The target is tetrahydrofolate synthase from Mesangiospermae.

Target sequence: MNVSPTTGYLRSPPYQQCLQQPPHKPPPPYTYIIPNRPSQISSLQFQQHSTPLTMSPDGGNESMNQTTLSPYEEAMSALSSLITTRTRAEKSNTGDRFDLLYDYVKILELEEPISKLKVIHVAGTKGKGSTCVFSESILRNCGFSTGLFTSPHLIDVRERFRLNDTEICQDKFLAYFWWCYNTLKEKVTDDIPMPTYFRFLALLAFKIFSAEQVDVAIMEVGLGGRYDATNVVKAPVVCGISSLGYDHMEILGNTLGQIAGEKAGIFKEGIPAFTVPQPEEAMCVLQQNGSKLNKNCL

Starting minibinder: MTEEEFEEIKKEAKKLLKELKKEIEDDDDDDDDDEDKLEEVMIIVPEIIKIIYSVIKSFGDPDIKKVVSPVYKAYLDFLKEN

Computed backbone of the complex, before any changes:
Amino acid sequence: MNVSPTTGYLRSPPYQQCLQQPPHKPPPPYTYIIPNRPSQISSLQFQQHSTPLTMSPDGGNESMNQTTLSPYEEAMSALSSLITTRTRAEKSNTGDRFDLLYDYVKILELEEPISKLKVIHVAGTKGKGSTCVFSESILRNCGFSTGLFTSPHLIDVRERFRLNDTEICQDKFLAYFWWCYNTLKEKVTDDIPMPTYFRFLALLAFKIFSAEQVDVAIMEVGLGGRYDATNVVKAPVVCGISSLGYDHMEILGNTLGQIAGEKAGIFKEGIPAFTVPQPEEAMCVLQQNGSKLNKNCL
Amino acid sequence: MTEEEFEEIKKEAKKLLKELKKEIEDDDDDDDDDEDKLEEVMIIVPEIIKIIYSVIKSFGDPDIKKVVSPVYKAYLDFLKEN
């Protein structure tokens, strides 16, 4: 058990540290650590043990099929099993059983860790990723440790999970992945099925960033906002809305106002929200949603 | 903040703005004008500055505006250079 005295939450199973630096805490309020040296990745005398020796990827003594699938490929196979039919994915995206996300958060023991996580929550049609990446870069260069959750990935799902602008390494990913997957699988019932693919990835992101104790987690909405799996966070530090346009119209609606309403679903009472300039129809809806929550505007 | 810290943050912010513009660029066919890509930078950067301010404020730092100022200045310089 690895217990941090300042955070109080338990780390997942032990694993080899990848090349990723430990979480970096900000200095006192008047001093910032600025990354001012080109990192000299010198000749590495201490090669990281990227081999998972401490968490042997052993399925026990199941030896013959290990030569067929690597531990990473086994995890990808399990992750792929969460992909559901298009019809069920569309129901999830319209809010079907959104209550299950709170059950998953509870099962994963993420209620308190998420409440302590400083979250930037970003929705929009175009520019969500750019908004997230640039925010992350500035904060990291100001000396904060960061978690960055983006979608989609191009090649490897680990692209979705960056710690201090570095993709989570395989050893850490596998440790967090199997802990979350097995913990959820042990609690499956007829009423609480396994989460769908994107819901699992969002939960995994919250687990990774909380356990790694990042100073700030930047969470890109996958689709819409209101019913997006990342919207399980109740009190982000700030919400951002990037440029709005027509997207996922079968799910989000046929007008900019309807689409803006879905993306404004990430707004929370007392939480500042900002937007880029928008067409008037969308801006009116964002402002109406912000005014209902009676806080810092757009 | 010292002048040296200010200039270092400004220098890093300028570098990040150049990387952001490059990230927006598509190298497949050059149908997009540099003006369109610069305009996209001009749309998102002011929002990002407000987001950063909110985050830094959440750490309880009463001097928070001083950290944002070199970033904003780098943005203005970037606009002049492009």

Every structure and binding effect described here was predicted by computation, and none was measured.

Round 1 changed the binder by p.Glu8Gln + p.Ile51Met + p.Phe59Glu. Glu8 had touched the target's Ile34, Ile51 its Ile120 and Val238, and Phe59 its Lys118, Phe144 and Asp215. The calculation strongly disfavored the set and found no reliable binding mode. Replacing an aromatic ring with a negative charge beside the target's Phe144 and Asp215 may have contributed.

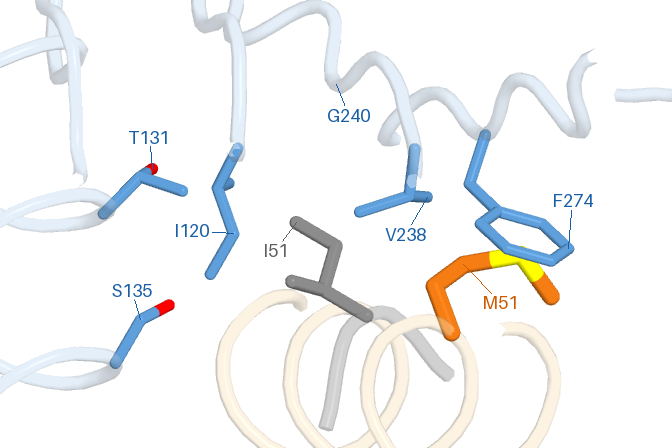
Binder mutation p.Ile51Met near target Ile120 and Val238, with the old side chain gray, the new one orange and target residues blue. Each close-up shows one of several predicted models, with close polar atoms joined by dashes; the discussion ignores those that don't recur across predictions.

Round 2 made p.Ile52Leu + p.Ile56Leu in the binder's second helix. Ile52 had rested against the target's Ser135, Ile138 and Leu139, and Ile56 against its Phe144. The predicted gain was large, making this the best design so far. The leucines kept those partners, but the binder shifted: its Glu12 now hydrogen-bonded to target Ser137, and its Ile9 reached target Cys142. Leucine branches farther from the backbone and suits helices well, so the pair perhaps seated this helix better.

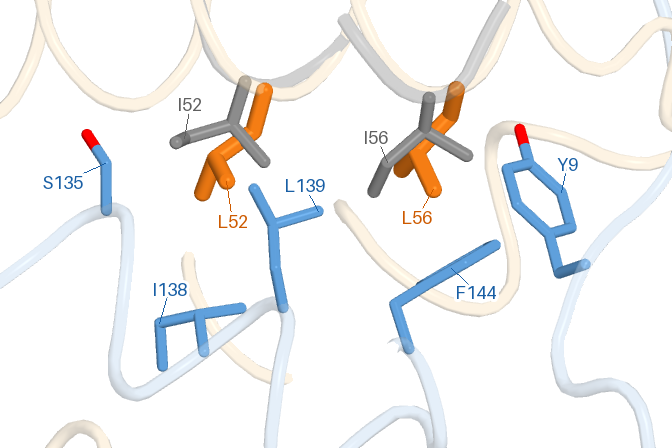
Mutations p.Ile52Leu + p.Ile56Leu beside target Ser135, Ile138, Leu139 and Phe144.

Round 3 added p.Leu17Ser + p.Ile24Leu + p.Pro46Gly to that double-leucine design. Only Leu17 had a steady partner, the target's Phe134. A large predicted loss followed, with no dependable placement. Serine would cover the aromatic ring poorly, and flexible glycine could have loosened the second helix.

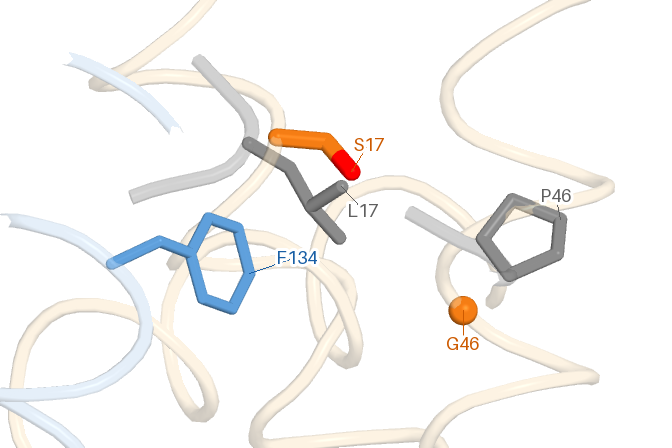
Mutations p.Leu17Ser + p.Pro46Gly, shown with target Phe134.

Round 4 paired p.Pro46Gly + p.Val55Ile. Pro46 had made no lasting contact, while Val55 lay against the target's Ile120 and Leu139. The modelled interaction got much weaker, and its geometry became uncertain. An extra methyl group might have crowded this site, though the glycine could equally have been responsible.

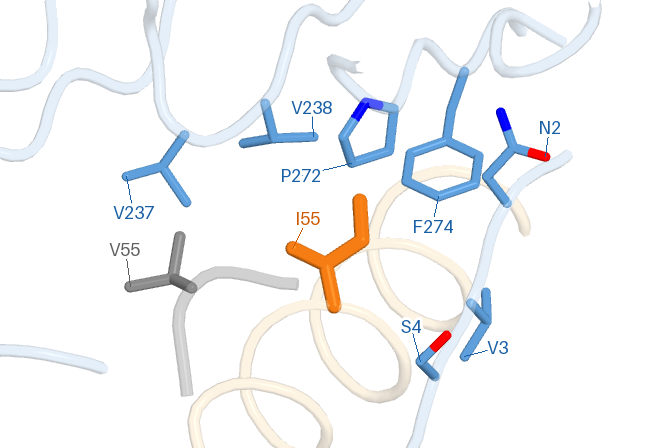
Mutation p.Val55Ile near target Val237, Val238 and Phe274.

In round 5 came p.Glu12Ser + p.Leu16Met + p.Ile64Thr. Glu12 had engaged the target's Ser137 and Asn141, Leu16 its Phe134, Ser137 and Ile138, and Ile64 nothing consistently. The set was computed to be highly unfavorable. None of the new residues held a steady contact, and as the binder moved, its Leu17 left target Phe134. The first helix apparently lost its grip, perhaps partly because serine was too short to preserve the hydrogen bond.

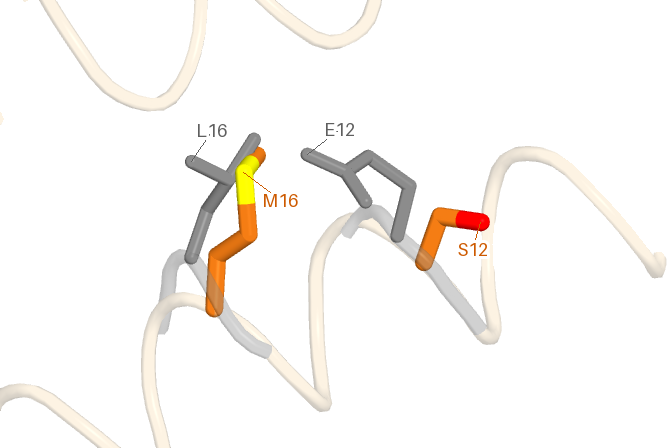
Binder mutations p.Glu12Ser + p.Leu16Met.

Round 6 tested p.Leu20Asn + p.Phe59Ala. Leu20 had only grazed the target's Ser130, whereas Phe59 sat against its Lys118, Phe144 and Asp215. The pair was predicted to diminish binding sharply, and no convincing complex emerged. Alanine probably left the ring's space unfilled, while polar asparagine may have disturbed the binder's own packing.

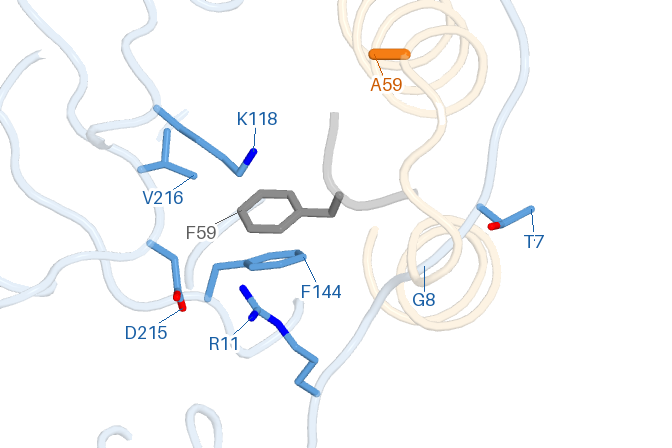
Mutation p.Phe59Ala among target Lys118, Phe144 and Asp215.

Round 7 combined p.Glu23Asp + p.Ile44Met + p.Phe59Val. Glu23 had brushed the target's Ser130 and Ile44 its Thr131 and Val276, while Phe59 occupied the site by target Phe144. The calculation disfavored this heavily and could not place the binder with confidence. Valine, like alanine, may have lacked the reach needed at position 59.

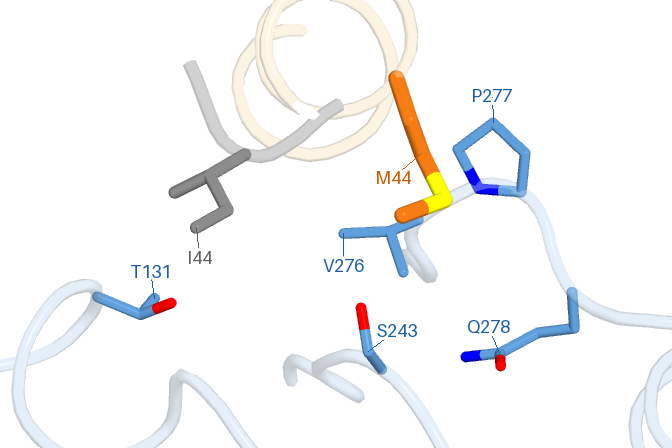
Mutation p.Ile44Met near target Thr131, Val276 and Pro277.

Round 8 introduced p.Ile9Tyr + p.Glu23Val + p.Asp61Tyr. Ile9 had met the target's Ile138 and Cys142, Glu23 had skimmed its Ser130, and Asp61, in a loop, had no regular partner. The result was a steep predicted loss without a settled binding mode. The bulky tyrosines may have been hard to accommodate, but the contacts did not identify a cause.

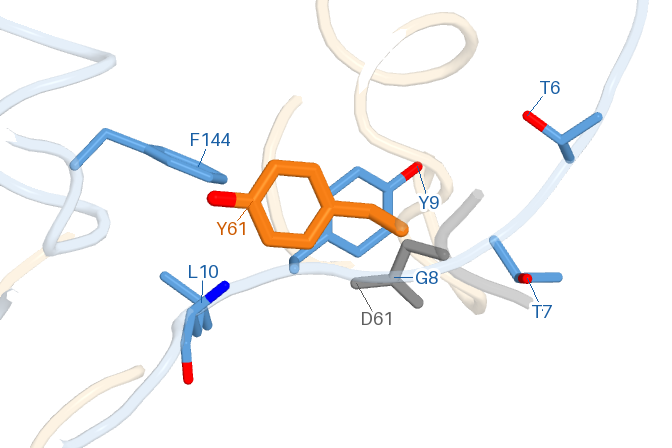
Mutation p.Asp61Tyr near target Tyr9, Leu10 and Phe144.

Round 9 brought p.Phe59Leu + p.Asp61Gly + p.Pro62Val. Phe59 had contacted the target's Lys118, Phe144 and Asp215, and neither loop residue had a stable partner. The set was predicted to boost binding and became the best design so far, retaining Leu52 and Leu56. Leu59 kept the ring's partners, and Val62 newly touched target Phe144. With a shift in position, binder Ser58 formed a side-chain hydrogen bond to target Lys118, and binder Val55 and Leu56 reached target Val237 and Leu139, respectively. Leucine plausibly supplied enough nonpolar bulk while a more flexible loop brought valine into play, though no mutation was tested alone.

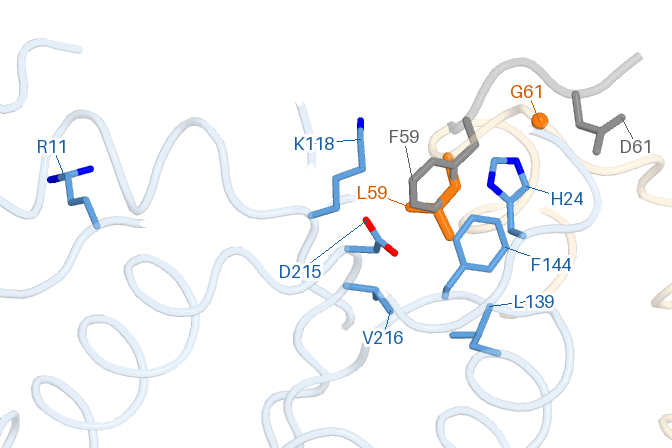
Mutations p.Phe59Leu + p.Asp61Gly near target Lys118, Phe144 and Asp215.

Round 10 applied p.Ile49Arg + p.Ser54Ile + p.Ser58Glu to this updated design. Ile49 had no steady contact, Ser54 adjoined the target's Val238, and Ser58 engaged its Lys118 and Val237. Modelled binding became far weaker, with no trustworthy arrangement. Although glutamate can pair with lysine, larger residues may not have fitted where the serines approached the target's sheet.

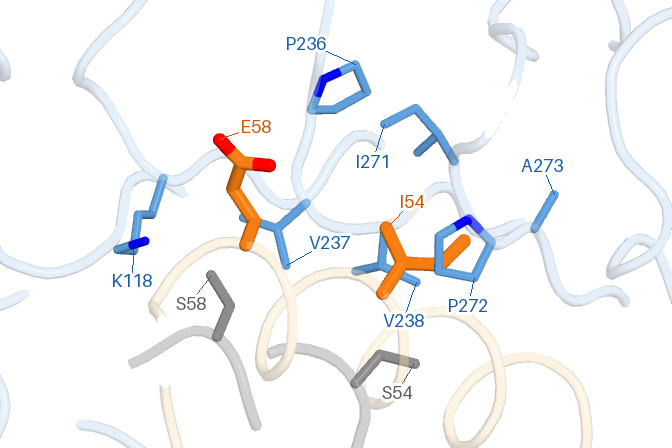
Mutations p.Ser54Ile + p.Ser58Glu beside target Lys118, Val237 and Val238.

Round 11 consisted of p.Ile43Asp + p.Glu47Leu. Ile43 had leaned on the target's Val276 and Pro277. Glu47 had hydrogen-bonded to the backbone of target Ile241 and lain along its Phe274, Thr275 and Val276. The pair was computed to be unfavorable. Asp43 scarcely reached target Val276, while Leu47 kept the packing and added target Thr131 but could not form the hydrogen bond. Losing that anchor may explain why the binder shifted, its Glu12 and Leu16 parting from target Ser137 and Phe134, respectively.

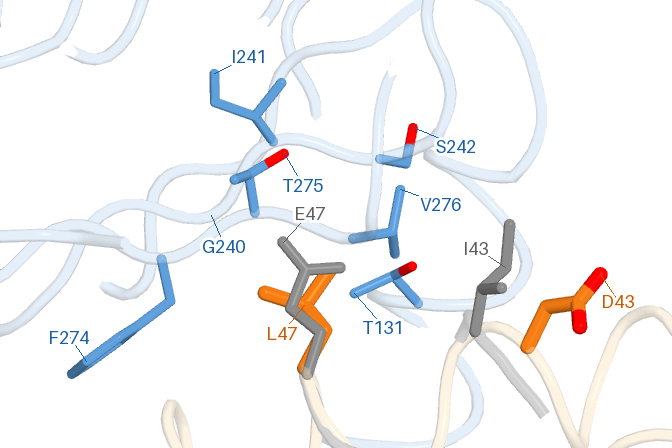
Mutations p.Ile43Asp + p.Glu47Leu near target Ile241, Phe274 and Val276.

Round 12 tried p.Ile9Arg + p.Ile44Lys + p.Ile51Trp. Ile9 had lightly touched the target's Ile138, Asn141 and Cys142, and Ile44 its Thr131 and Val276, while Ile51 nestled against its Ile120 and Val238. The calculation strongly disfavored the variant, leaving its placement unresolved. Together with the earlier methionine, tryptophan suggested that position 51 needed a compact shape, although the new charges were also suspects.

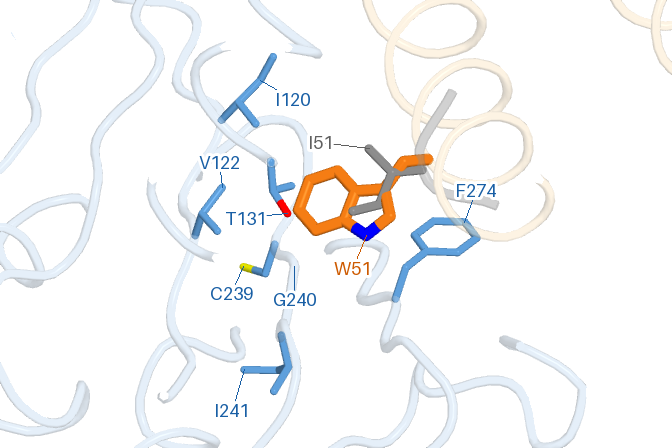
Mutation p.Ile51Trp among target Ile120, Val122 and Phe274.

Round 13 joined p.Glu47Leu + p.Ile49Arg. Glu47 had bonded to the target's Ile241 backbone, and Ile49 had no persistent partner. The predicted loss was large. Leu47 packed as in round 11, Arg49 found no steady contact, and binder Glu12 and Leu16 again lost those same partners. The repetition supported an anchoring role for Glu47, while arginine may have done further harm within the binder.

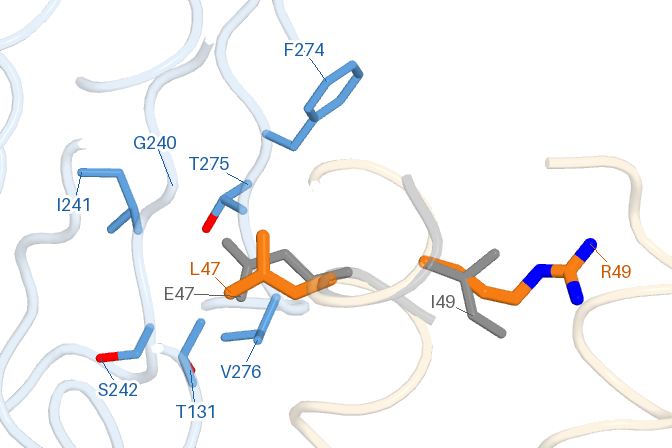
Mutations p.Glu47Leu + p.Ile49Arg, shown with target Thr131, Ile241 and Phe274.

Round 14 made p.Lys14Leu + p.Ser54Ile + p.Val55Ile. Lys14 had no regular contact, Ser54 touched the target's Val238, and Val55 its Ile120, Leu139 and Val237. These were predicted to diminish binding greatly, and the binder's position was uncertain. Both isoleucines had appeared in earlier predicted losses, consistent with limited room against the target's strands.

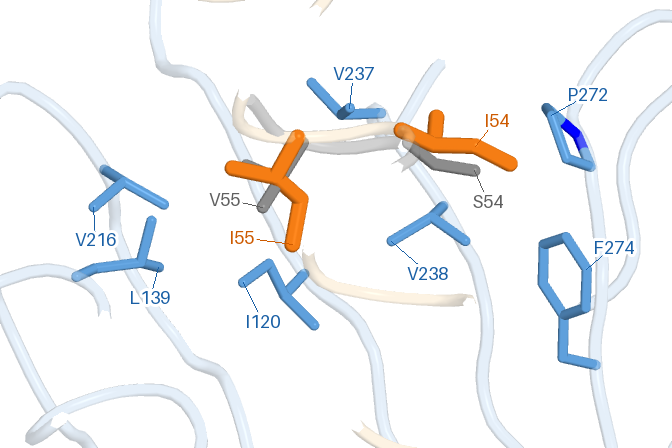
Mutations p.Ser54Ile + p.Val55Ile near target Ile120, Leu139 and Val238.

Round 15 tested p.Ile49Arg + p.Lys50Ser. Ile49 had lacked a lasting partner, while Lys50 lay against the target's Phe274. The modelled interaction weakened severely, with no credible placement. Serine could not supply lysine's long hydrocarbon stem. Every variant carrying Arg49 had also fared poorly, hinting that Ile49 supported the binder's fold.

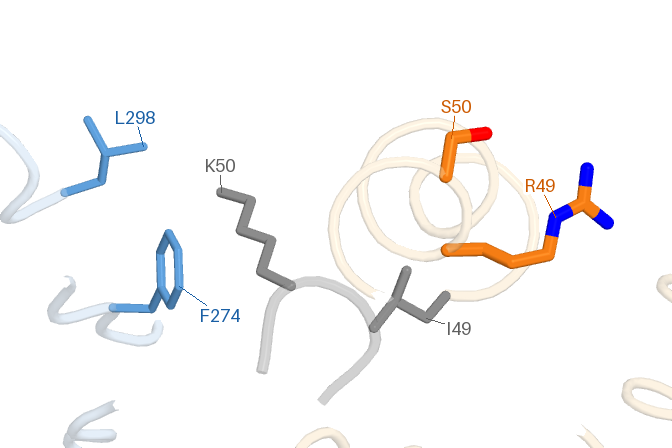
Mutations p.Ile49Arg + p.Lys50Ser, shown with target Phe274 and Leu298.

The best design overall came from round 9. It carried p.Ile52Leu + p.Ile56Leu + p.Phe59Leu + p.Asp61Gly + p.Pro62Val and was strongly favored over the start, with a confidently predicted interface.

Final sequence: MTEEEFEEIKKEAKKLLKELKKEIEDDDDDDDDDEDKLEEVMIIVPEIIKILYSVLKSLGGVDIKKVVSPVYKAYLDFLKEN

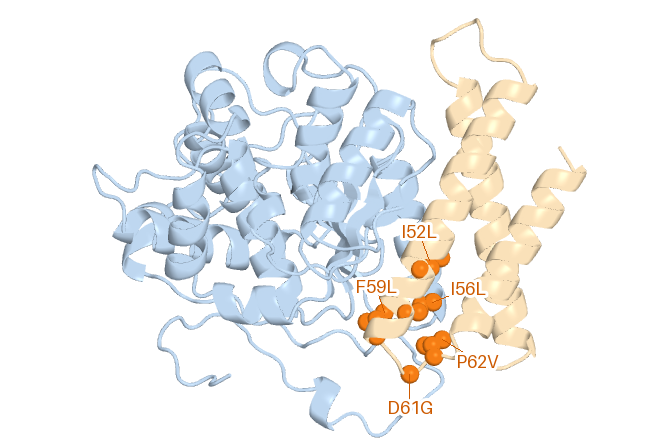
The final complex, with the target pale blue, the binder pale orange and side chains differing from the start as orange spheres.

For this target, the predictions favored a closely fitted, largely aliphatic second helix. Binder Ile51 and Val55 met target Ile120, leucines at 52 and 56 covered target Leu139, and Leu59 and Val62 flanked target Phe144. Binder Leu16, Leu17 and Ile48 gathered around target Phe134, while Ile43 and Lys50 covered target Val276 and Phe274, respectively. Hydrogen bonds ran from binder Glu47 to the target's Ile241 backbone, Glu12 to its Ser137, Glu23 to its Ser130, and Ser58 to its Lys118.

The predictions argued against a nonpolar residue at binder position 47, larger side chains at 51, 54, 55 or 58, small or acidic ones at 59, arginine at 49 and glycine at 46. Since mutations always came in groups, the warnings that recurred with different companions carried the most weight.